Sequence changes in a nanobody against the sulfurtransferase of Halalkalibacter akibai

The target is a sulfurtransferase from Halalkalibacter akibai, and the sequence used may be one domain of it.

Target, numbered sequentially as shown: MPVNGINYFDLESDQLRKEVVLVDVRDYNGATKLPVEGVIHLPFAYIKRHFREIKSKEVVLVVSDPILLNLSVRFLRRKGFHVIGCYRPDHLVIQESEVKQVKA

Starting nanobody, also numbered sequentially rather than by an antibody scheme: QVQLQESGGGLVQAGGSLRLSCAVSGITISTYYLYWYRQAPGKQRELVAIITTNGRTYYADSAKGRFTISRDNTKNTVYLQMDNLKPEDTAVYYCNADDDDDDYWGQGTQVTVSS

Computed backbone of the complex, before any changes:
């Protein structure tokens, strides 16, 4: 299912408001290999049990791929979170085709 | 009354294969995301695989390349094919169906992989 309203962030250049929580939903291996600072690390495999640990309803997701993005946005929106964007540390070329699916 | 009933678990040697089935009654699965989770003793329940309403799949790293989730909407059934099983795959396996409003779980089937 496509996901609307998701911005792709570049954490090197984009500034997040202090109230926005950066939630890394990647599995342990991905997060260890390409760490992102300042995250709450909640792998999607465990998110049904642990989403209440996210202290803010406004979140940006760290993801490895568009399928994980879609699944995470779907889950968190159902729990009342406002997912305003995502960051993919492993980059960028796939992003254009995935953005078209997310917006459709 | 919605019921998810797993079957196909059992004891298997490392390197072997099992096919789990989850027969669903009380809903039509075609509009549901379908999941397999597992829980080993002393560990928290973890995702294994997802198949979406349009057939896209997602796998936890521990399952990639070895497990295949599938669905048969005409039989109202979801499957997990598990190949090259390892002792660390020993767990109770649960099927799960959700949509925007509902979250249904099965009772689980035991898979035991001996070395």
């Amino acid at each position: 299912m496509p996901v609307n309203g998701i911005n792709y962030f570049d954490l090197e250049s984009d500034q997040l408001r202090k109230e926005v929580v950066l939630v890394d939903v990647r599995d342990y291996n991905g997060a260890t290999k390409l760490p992102v600072e300042g995250v709450i690390h909640l792998p999607f495999a465990y998110i049904k049990r642990h989403f209440r640990e996210i202290k803010s309803k406004e979140v940006v997701l760290v993801v490895s791929d568009p399928i994980l993005l879609n699944l995470s946005v779907r889950f968190l929106r159902r729990k009342g979170f406002h997912v305003i964007g995502c960051y993919r540390p492993d980059h960028l070329v796939i992003q254009e085709s995935e953005v078209k699916q997310v917006k459709a | 009354q919605v019921q998810l009933q797993e079957s196909g678990g059992g004891l298997v040697q490392a390197g072997g294969s099992l096919r789990l089935s989850c027969a669903v009654s009380g809903i039509t699965i075609s509009t549901y995301y379908l999941y397999w989770y597992r829980q080993a003793p002393g560990k928290q329940r973890e995702l294994v695989a997802i198949i979406t309403t349009n057939g896209r799949t997602y796998y936890a790293d521990s399952a990639k390349g070895r497990f295949t989730i599938s669905r048969d909407n005409t039989k109202n059934t979801v499957y997990l094919q598990m190949d090259n099983l390892k002792p660390e795959d020993t767990a109770v396996y649960y099927c799960n169906a959700d949509d925007d409003d509902d979250d249904y779980w099965g009772q689980g089937t035991q898979v035991t992989v001996s070395s």

All structures and all effects on binding reported here are computed, not measured: a structure prediction model's view of the interface decides whether a change counts as a gain or a loss.

Round 1 makes the mutations Tyr33Thr/Tyr35Asn/Thr57Ser/Tyr58His in the starting design. In CDR1, Tyr33 packs against the target's Leu71 and Arg74, and Tyr35 hydrogen-bonds to Arg74. In CDR2, Thr57 only grazes the target's Ile67, while Tyr58 lies against Ile67, Leu68 and Leu71. The variant is predicted to bind far more weakly, and the starting design is kept. The model settles on no reliable placement, so the new contacts are unknown. Histidine is smaller and more polar than tyrosine, which may suit the hydrophobic residues near position 58 less well.

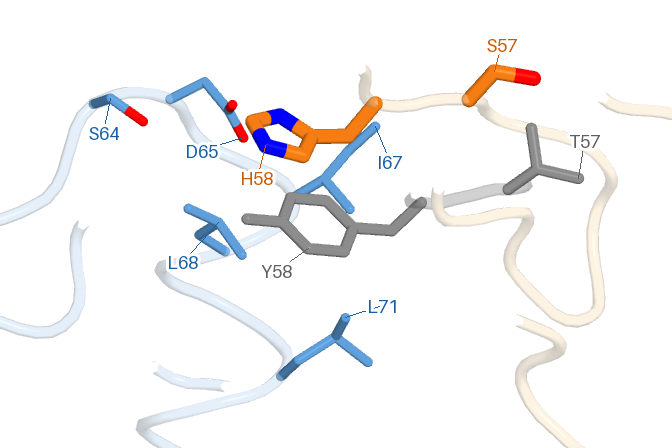
Close-up of Tyr58His and Thr57Ser, with the old side chains in gray, the new ones in orange and the target's residues, including Ile67, Leu68 and Leu71, in blue. Each close-up shows one of several predicted models, with close polar atoms joined by dashes; the description keeps to bonds found in a majority of the models.

Round 2 turns to CDR3 with Asp98Trp/Asp100Glu. Asp98 forms salt bridges with the target's Lys48, Arg74 and Arg78; Asp100 has only slight contact with Arg78. Computed binding goes down sharply, and the starting design stays. Again no trustworthy pose emerges. Tryptophan carries no charge, so in this setting the lost salt bridges may cost more than its ring returns.

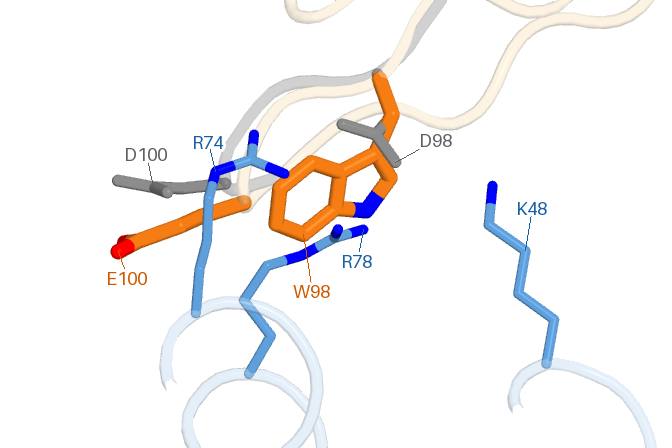
Close-up of Asp98Trp and Asp100Glu, the variant laid onto the earlier design's pose, with the target's Lys48, Arg74 and Arg78.

Round 3 combines Thr53Asp/Arg56Gln/Tyr58Arg in CDR2 with Asp102Tyr in CDR3. Thr53 has no lasting target contact, Arg56 lightly meets the target's Ile67 and Asn70, Tyr58 packs as before, and Asp102 brushes Arg78. The variant is less likely to bind, by the model, and is not carried forward. Its placement is too uncertain to read contacts from. One plausible cost is the charged arginine at position 58, which faces largely hydrophobic target residues.

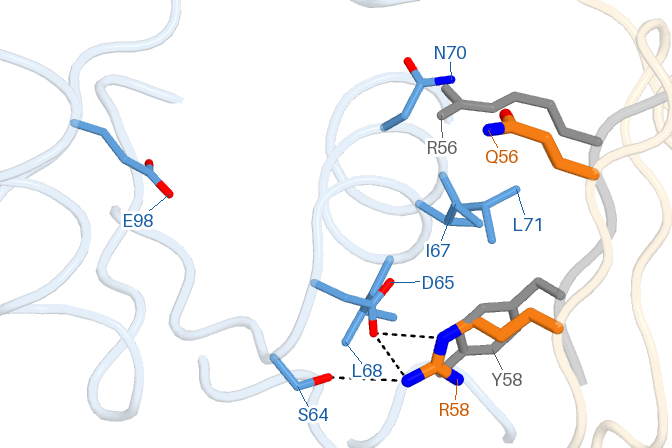
Close-up of Tyr58Arg and Arg56Gln, with the target's Ile67, Leu68, Asn70 and Leu71 among the residues drawn.

Round 4 tests Ile50Asn/Tyr58His/Asp98Glu/Asp100Leu. Ile50, in CDR2, packs on the target's Phe44 and Leu71; the other positions have the contacts already described. There is a large predicted loss, and the running best does not change. The model offers no dependable pose. Asp98Glu preserves the negative charge, so suspicion falls more naturally on the others, such as polar asparagine replacing isoleucine beside hydrophobic residues, though nothing here separates them.

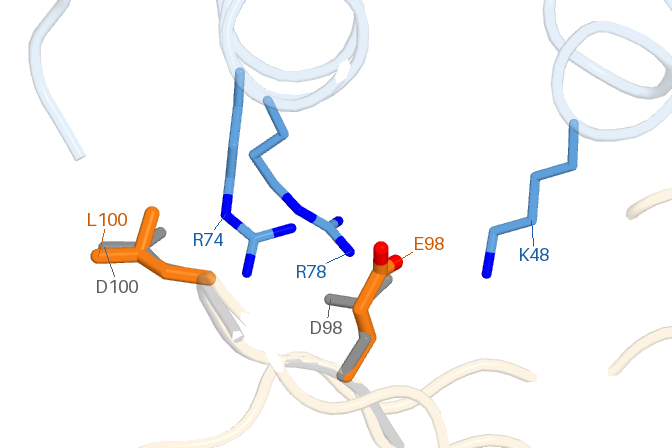
Close-up of Asp98Glu and Asp100Leu, the variant laid onto the earlier design's pose, with the target's Lys48, Arg74 and Arg78.

Round 5 introduces Tyr35Met/Asp98Gly/Asp100His/Asp102Leu. The old residues are the Tyr35 that hydrogen-bonds to the target's Arg74, the Asp98 that bridges to its basic residues, and two aspartates lying loosely near Arg78. By the model, this variant is much less likely to bind, and it is dropped. Its contacts cannot be assigned with confidence. The mutations strip negative charge from CDR3, which probably weakens its attraction to the target's lysine and arginines.

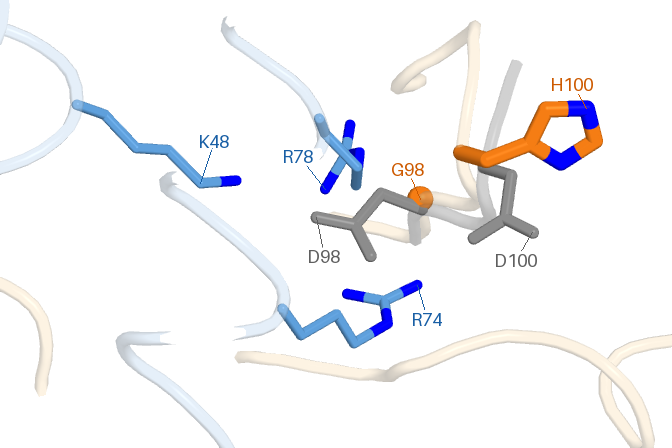
Close-up of Asp100His and Asp98Gly, the variant laid onto the earlier design's pose, with the target's Lys48, Arg74 and Arg78.

Round 6 is chemically milder: Tyr33Phe/Asp100Asn. Tyr33 packs on the target's Leu71 and Arg74, and Asp100 sits at the edge of contact with Arg78. Computed binding nevertheless falls a long way, leaving the starting design in place. No firm pose is found. Phenylalanine keeps the aromatic ring and Asp100 contributes little contact, so the contacts do not explain a loss of this size.

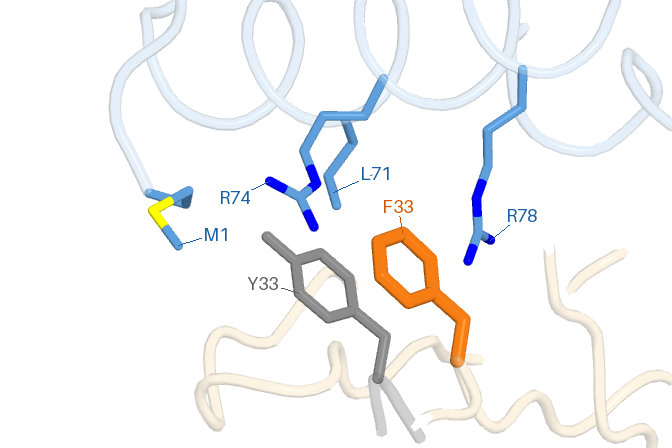
Close-up of Tyr33Phe, with the target's Met1, Leu71, Arg74 and Arg78.

Round 7 brings Tyr33Gln/Arg56Lys/Tyr58Ile/Asp99Lys. Positions 33, 56 and 58 have the contacts given above, while Asp99, in CDR3, makes a hydrogen bond to the target's Arg78 through its own backbone. The variant is predicted to bind far more weakly, so nothing is carried forward. The interface is not resolved with any certainty. Lysine at 99 would bring positive charge towards an already basic patch, and repulsion is a likely contributor.

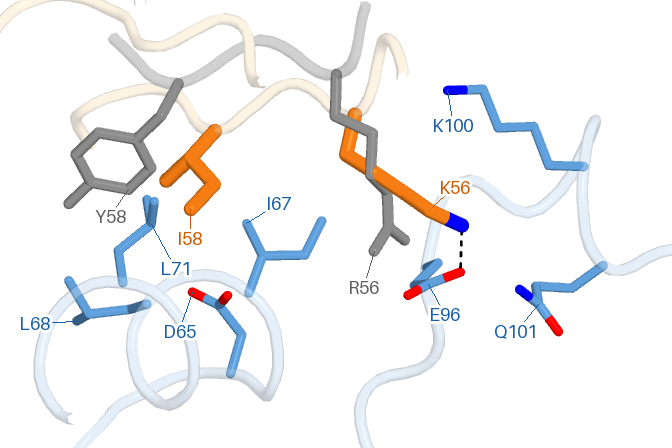
Close-up of Tyr58Ile and Arg56Lys, with the target's Asp65, Ile67, Leu68 and Leu71 among the residues drawn.

Round 8 pairs Thr52Phe in CDR2 with Asp99Met in CDR3. Thr52 lightly touches the target's Leu71, and Asp99 has its backbone hydrogen bond to Arg78. The result is a large predicted loss; the starting design remains the running best. The new side chains cannot be placed reliably. Phenylalanine is much bulkier than threonine and may not fit, but the two mutations are not tested apart.

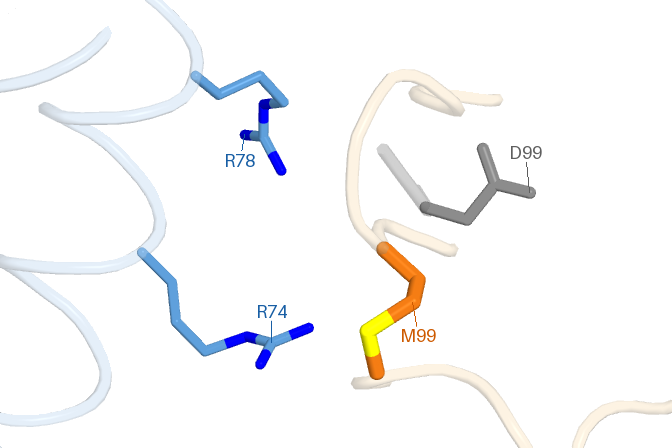
Close-up of Asp99Met, with the target's Arg74 and Arg78.

Round 9 changes Tyr58Trp/Asp100Lys. Tyr58 covers the target's Ile67, Leu68 and Leu71, and Asp100 lies near Arg78. Computed binding goes down by a wide margin, and the variant is set aside. The model is again unsure where the binder sits. Tryptophan keeps an aromatic surface, so the likelier problem is lysine's positive charge close to the target's arginine, although the larger ring could also contribute.

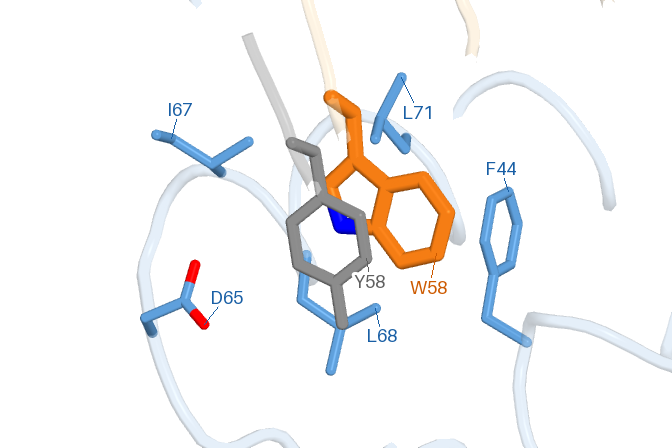
Close-up of Tyr58Trp, with the target's Phe44, Asp65, Ile67, Leu68 and Leu71.

Round 10 makes Tyr33Glu/Asp100Glu, again replacing the tyrosine on the target's Leu71 and Arg74 and the aspartate near Arg78. By the model the variant is less likely to bind, and the starting design is retained. Its pose is not dependable. Charged glutamate is probably a poor partner for hydrophobic Leu71, while Asp100Glu keeps its charge and gives no obvious reason for the loss.

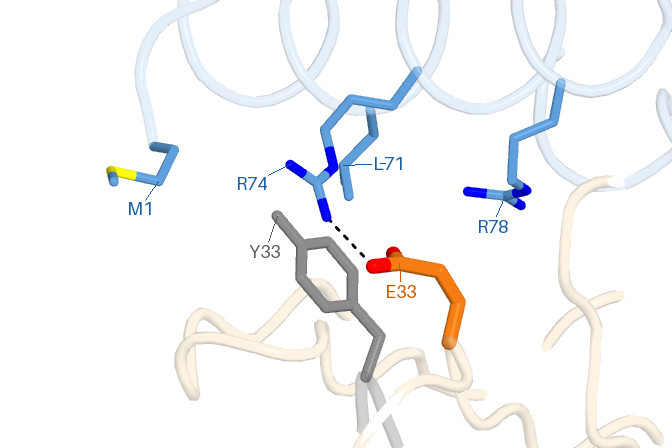
Close-up of Tyr33Glu, with the target's Met1, Leu71, Arg74 and Arg78.

Round 11 stays within CDR2: Asn54Gly/Arg56Gln. Asn54 has no steady contact with the target, and Arg56 only skims Ile67 and Asn70. This variant is predicted to bind more tightly and becomes the running best, so both mutations are carried forward. Gln56 now packs on the target's Ile67, whereas Gly54 still touches nothing steadily. Uncharged glutamine may rest more easily against isoleucine, but the share owed to each mutation is unknown.

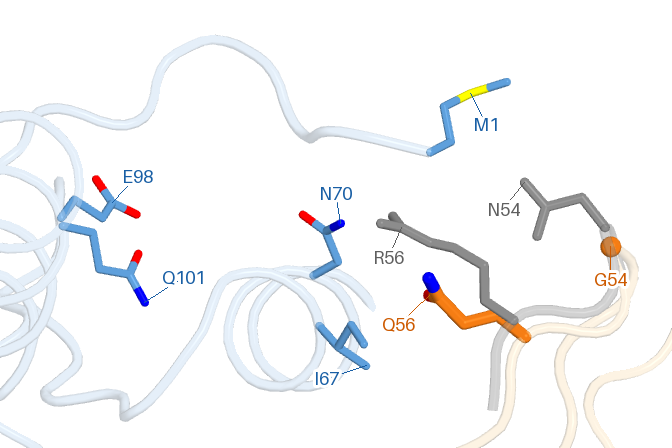
Close-up of Arg56Gln and Asn54Gly, with the target's Met1, Ile67, Asn70, Glu98 and Gln101.

Round 12 adds Tyr33Asn/Tyr35Ile/Asp98Trp/Asp100Glu to that design. Tyr33 packs on the target's Leu71 and Arg74; Tyr35 packs on Lys48 and hydrogen-bonds to Arg74; Asp98 holds its salt bridges to Lys48, Arg74 and Arg78; Asp100 barely reaches Arg78. There is a large predicted gain, and all four mutations join the running best. The binder shifts on the target. Trp98 packs on Phe44, Lys48, Leu71 and Phe75, Glu100 forms a salt bridge with Arg74 and packs on Arg74 and Arg78, Ile35 meets Phe44, and Asn33 keeps Leu71. In the framework, Arg45 gains packing and a backbone hydrogen bond to the target's Tyr46, while Gln44 and Glu46 lose hydrogen bonds to His50 and Tyr46. Trp98's large aromatic surface probably suits its hydrophobic neighbours in this new pose. The same CDR3 pair fails in round 2, so its value appears to depend on the accompanying changes.

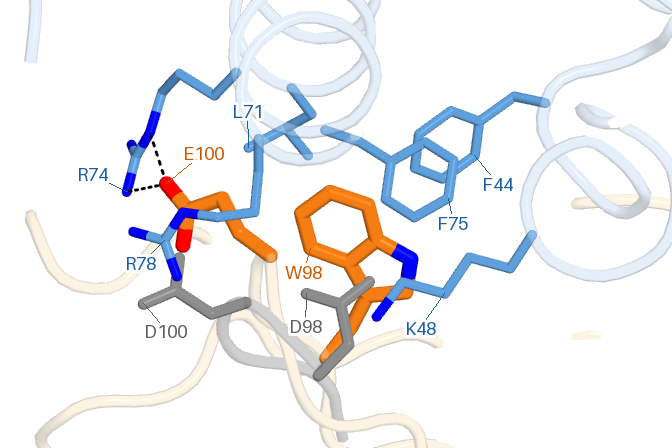
Close-up of Asp98Trp and Asp100Glu, the old binder laid onto the new pose, with the target's Phe44, Lys48, Leu71, Arg74, Phe75 and Arg78.

Round 13 applies Tyr58Arg/Glu100Asp to the new running best. Tyr58 now packs on the target's Asp65, Ile67 and Leu68, and Glu100 has the contacts just described. The variant is predicted to bind far more weakly and is rejected. Arg58 keeps Asp65 and Ile67 but loses Leu68; Asp100 keeps the salt bridge to Arg74 and packing on Arg78. Contacts also disappear elsewhere, including Ile35 on Phe44 and Ile50 on Leu71. Weaker hydrophobic packing is a plausible cause.

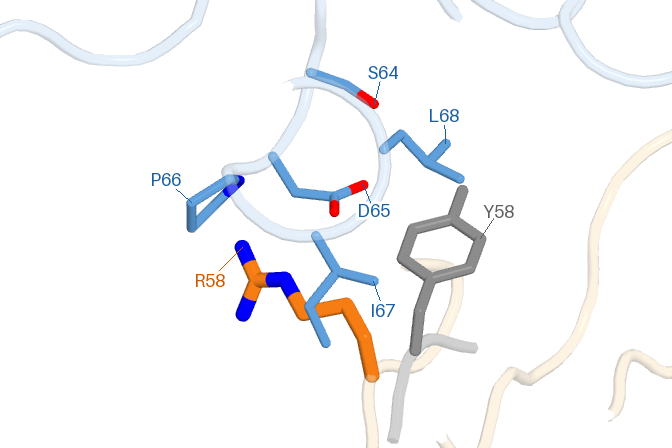
Close-up of Tyr58Arg, with the target's Ser64, Asp65, Pro66, Ile67 and Leu68.

Round 14 tries Tyr58Arg/Trp98Asp/Asp101Tyr/Asp102Tyr. Besides the contacts of Tyr58 and Trp98, Asp101 forms a salt bridge with the target's Arg78, and Asp102 hydrogen-bonds to Lys48 through its backbone. Computed binding drops steeply, and the running best stands. Arg58 gains a salt bridge with Asp65 but loses Ile67 and Leu68. Asp98 bridges to Lys48 yet keeps only Phe44 of Trp98's packing. Tyr101 hydrogen-bonds to and packs on Arg78, and Tyr102 hardly meets Lys48. The new polar contacts apparently do not repay the lost hydrophobic ones.

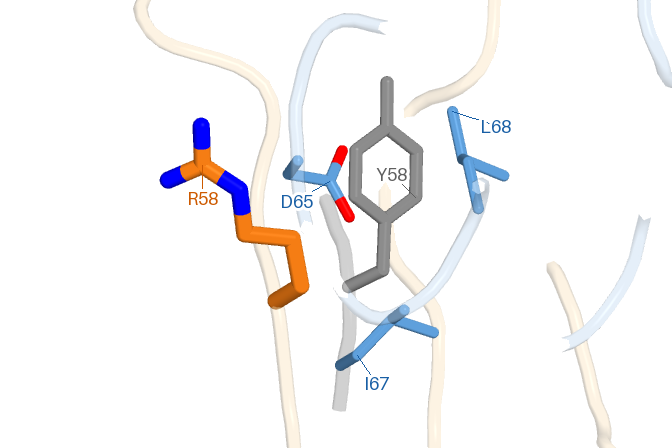
Close-up of Tyr58Arg, with the target's Asp65, Ile67 and Leu68.

Round 15 makes Thr52Trp/Asp99Gln. Thr52 packs on the target's Ile67, and Asp99 now makes its backbone hydrogen bond to Lys48. By the model, binding is much less likely, and neither mutation is kept. No secure pose is available. Tryptophan's bulk in place of small threonine is a possible cause.

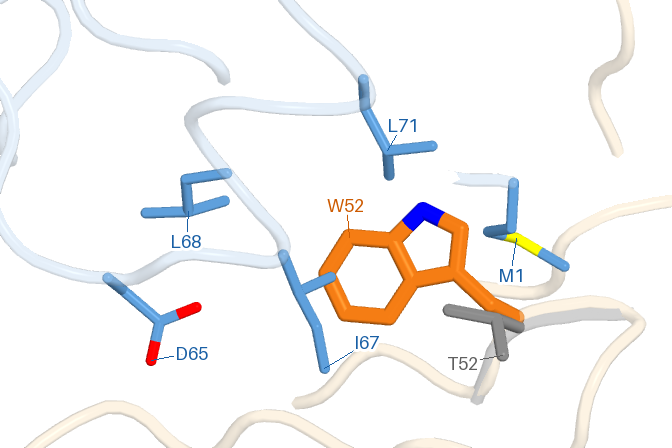
Close-up of Thr52Trp, the variant laid onto the earlier design's pose, with the target's Met1, Asp65, Ile67, Leu68 and Leu71.

Round 16 tests Asp101Asn/Asp103Leu. Asp101 has its salt bridge to the target's Arg78, and Asp103 packs on Lys48. The outcome is a large predicted loss, so the running best is unchanged. Asn101 retains only faint contact with Lys48 and Arg78, while Leu103 still packs on Lys48. Asn33, Leu47 and Ile50 also lose packing on Leu71, Leu68 and Ile67, respectively. Removing negative charge beside basic residues probably hurts.

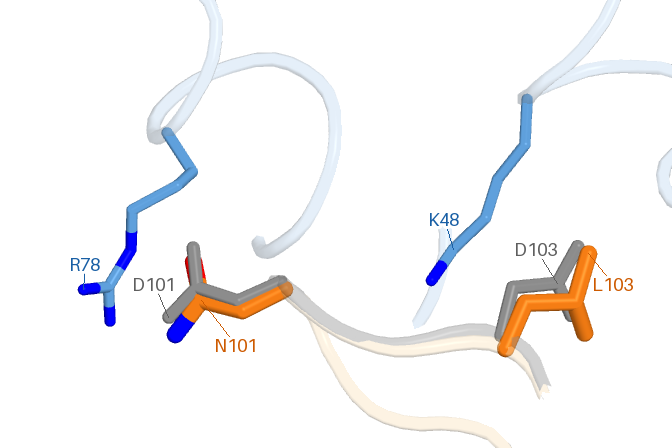
Close-up of Asp101Asn and Asp103Leu, with the target's Lys48 and Arg78.

The overall best is the design from round 12, which carries Tyr33Asn, Tyr35Ile, Asn54Gly, Arg56Gln, Asp98Trp and Asp100Glu and is predicted to bind far more tightly than the starting nanobody.

Final design: QVQLQESGGGLVQAGGSLRLSCAVSGITISTYNLIWYRQAPGKQRELVAIITTGGQTYYADSAKGRFTISRDNTKNTVYLQMDNLKPEDTAVYYCNAWDEDDDYWGQGTQVTVSS

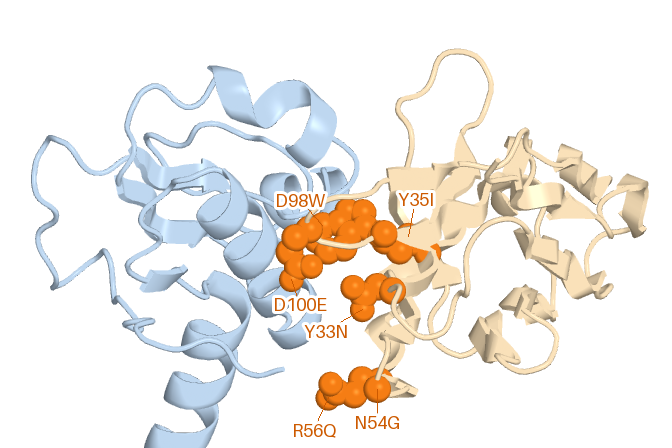
The whole final complex, with the target in pale blue, the binder in pale orange and the side chains that differ from the start shown as orange spheres.

Taken together, the predictions favor a binder that joins a hydrophobic centre to an acidic rim. At the centre, Trp98 covers the target's Phe44, Leu71 and Phe75, supported by Ile35 and Ile50. Trp98 is favored only alongside the other changes of the final design, not as a universal replacement. Tyr58 is best left alone beside Ile67 and Leu68: histidine, arginine, isoleucine and tryptophan all appear in losing variants, though always with other mutations. Position 52 seems to want a small residue, since both bulky aromatics tried there accompany losses.

Around the rim, the target's Lys48, Arg74 and Arg78 call for negative charge, supplied in the final design by Glu100 and Asp101. Lysine at 99 or 100 is best avoided, and so is neutralizing Asp101, with the caution that none of these changes was tested alone. Position 33 tolerates asparagine in the final setting, so its original tyrosine is not essential. At position 56, glutamine is favored with Gly54, but it also occurs in a losing combination. The broader lesson is to judge a mutation together with its neighbours and the pose they produce.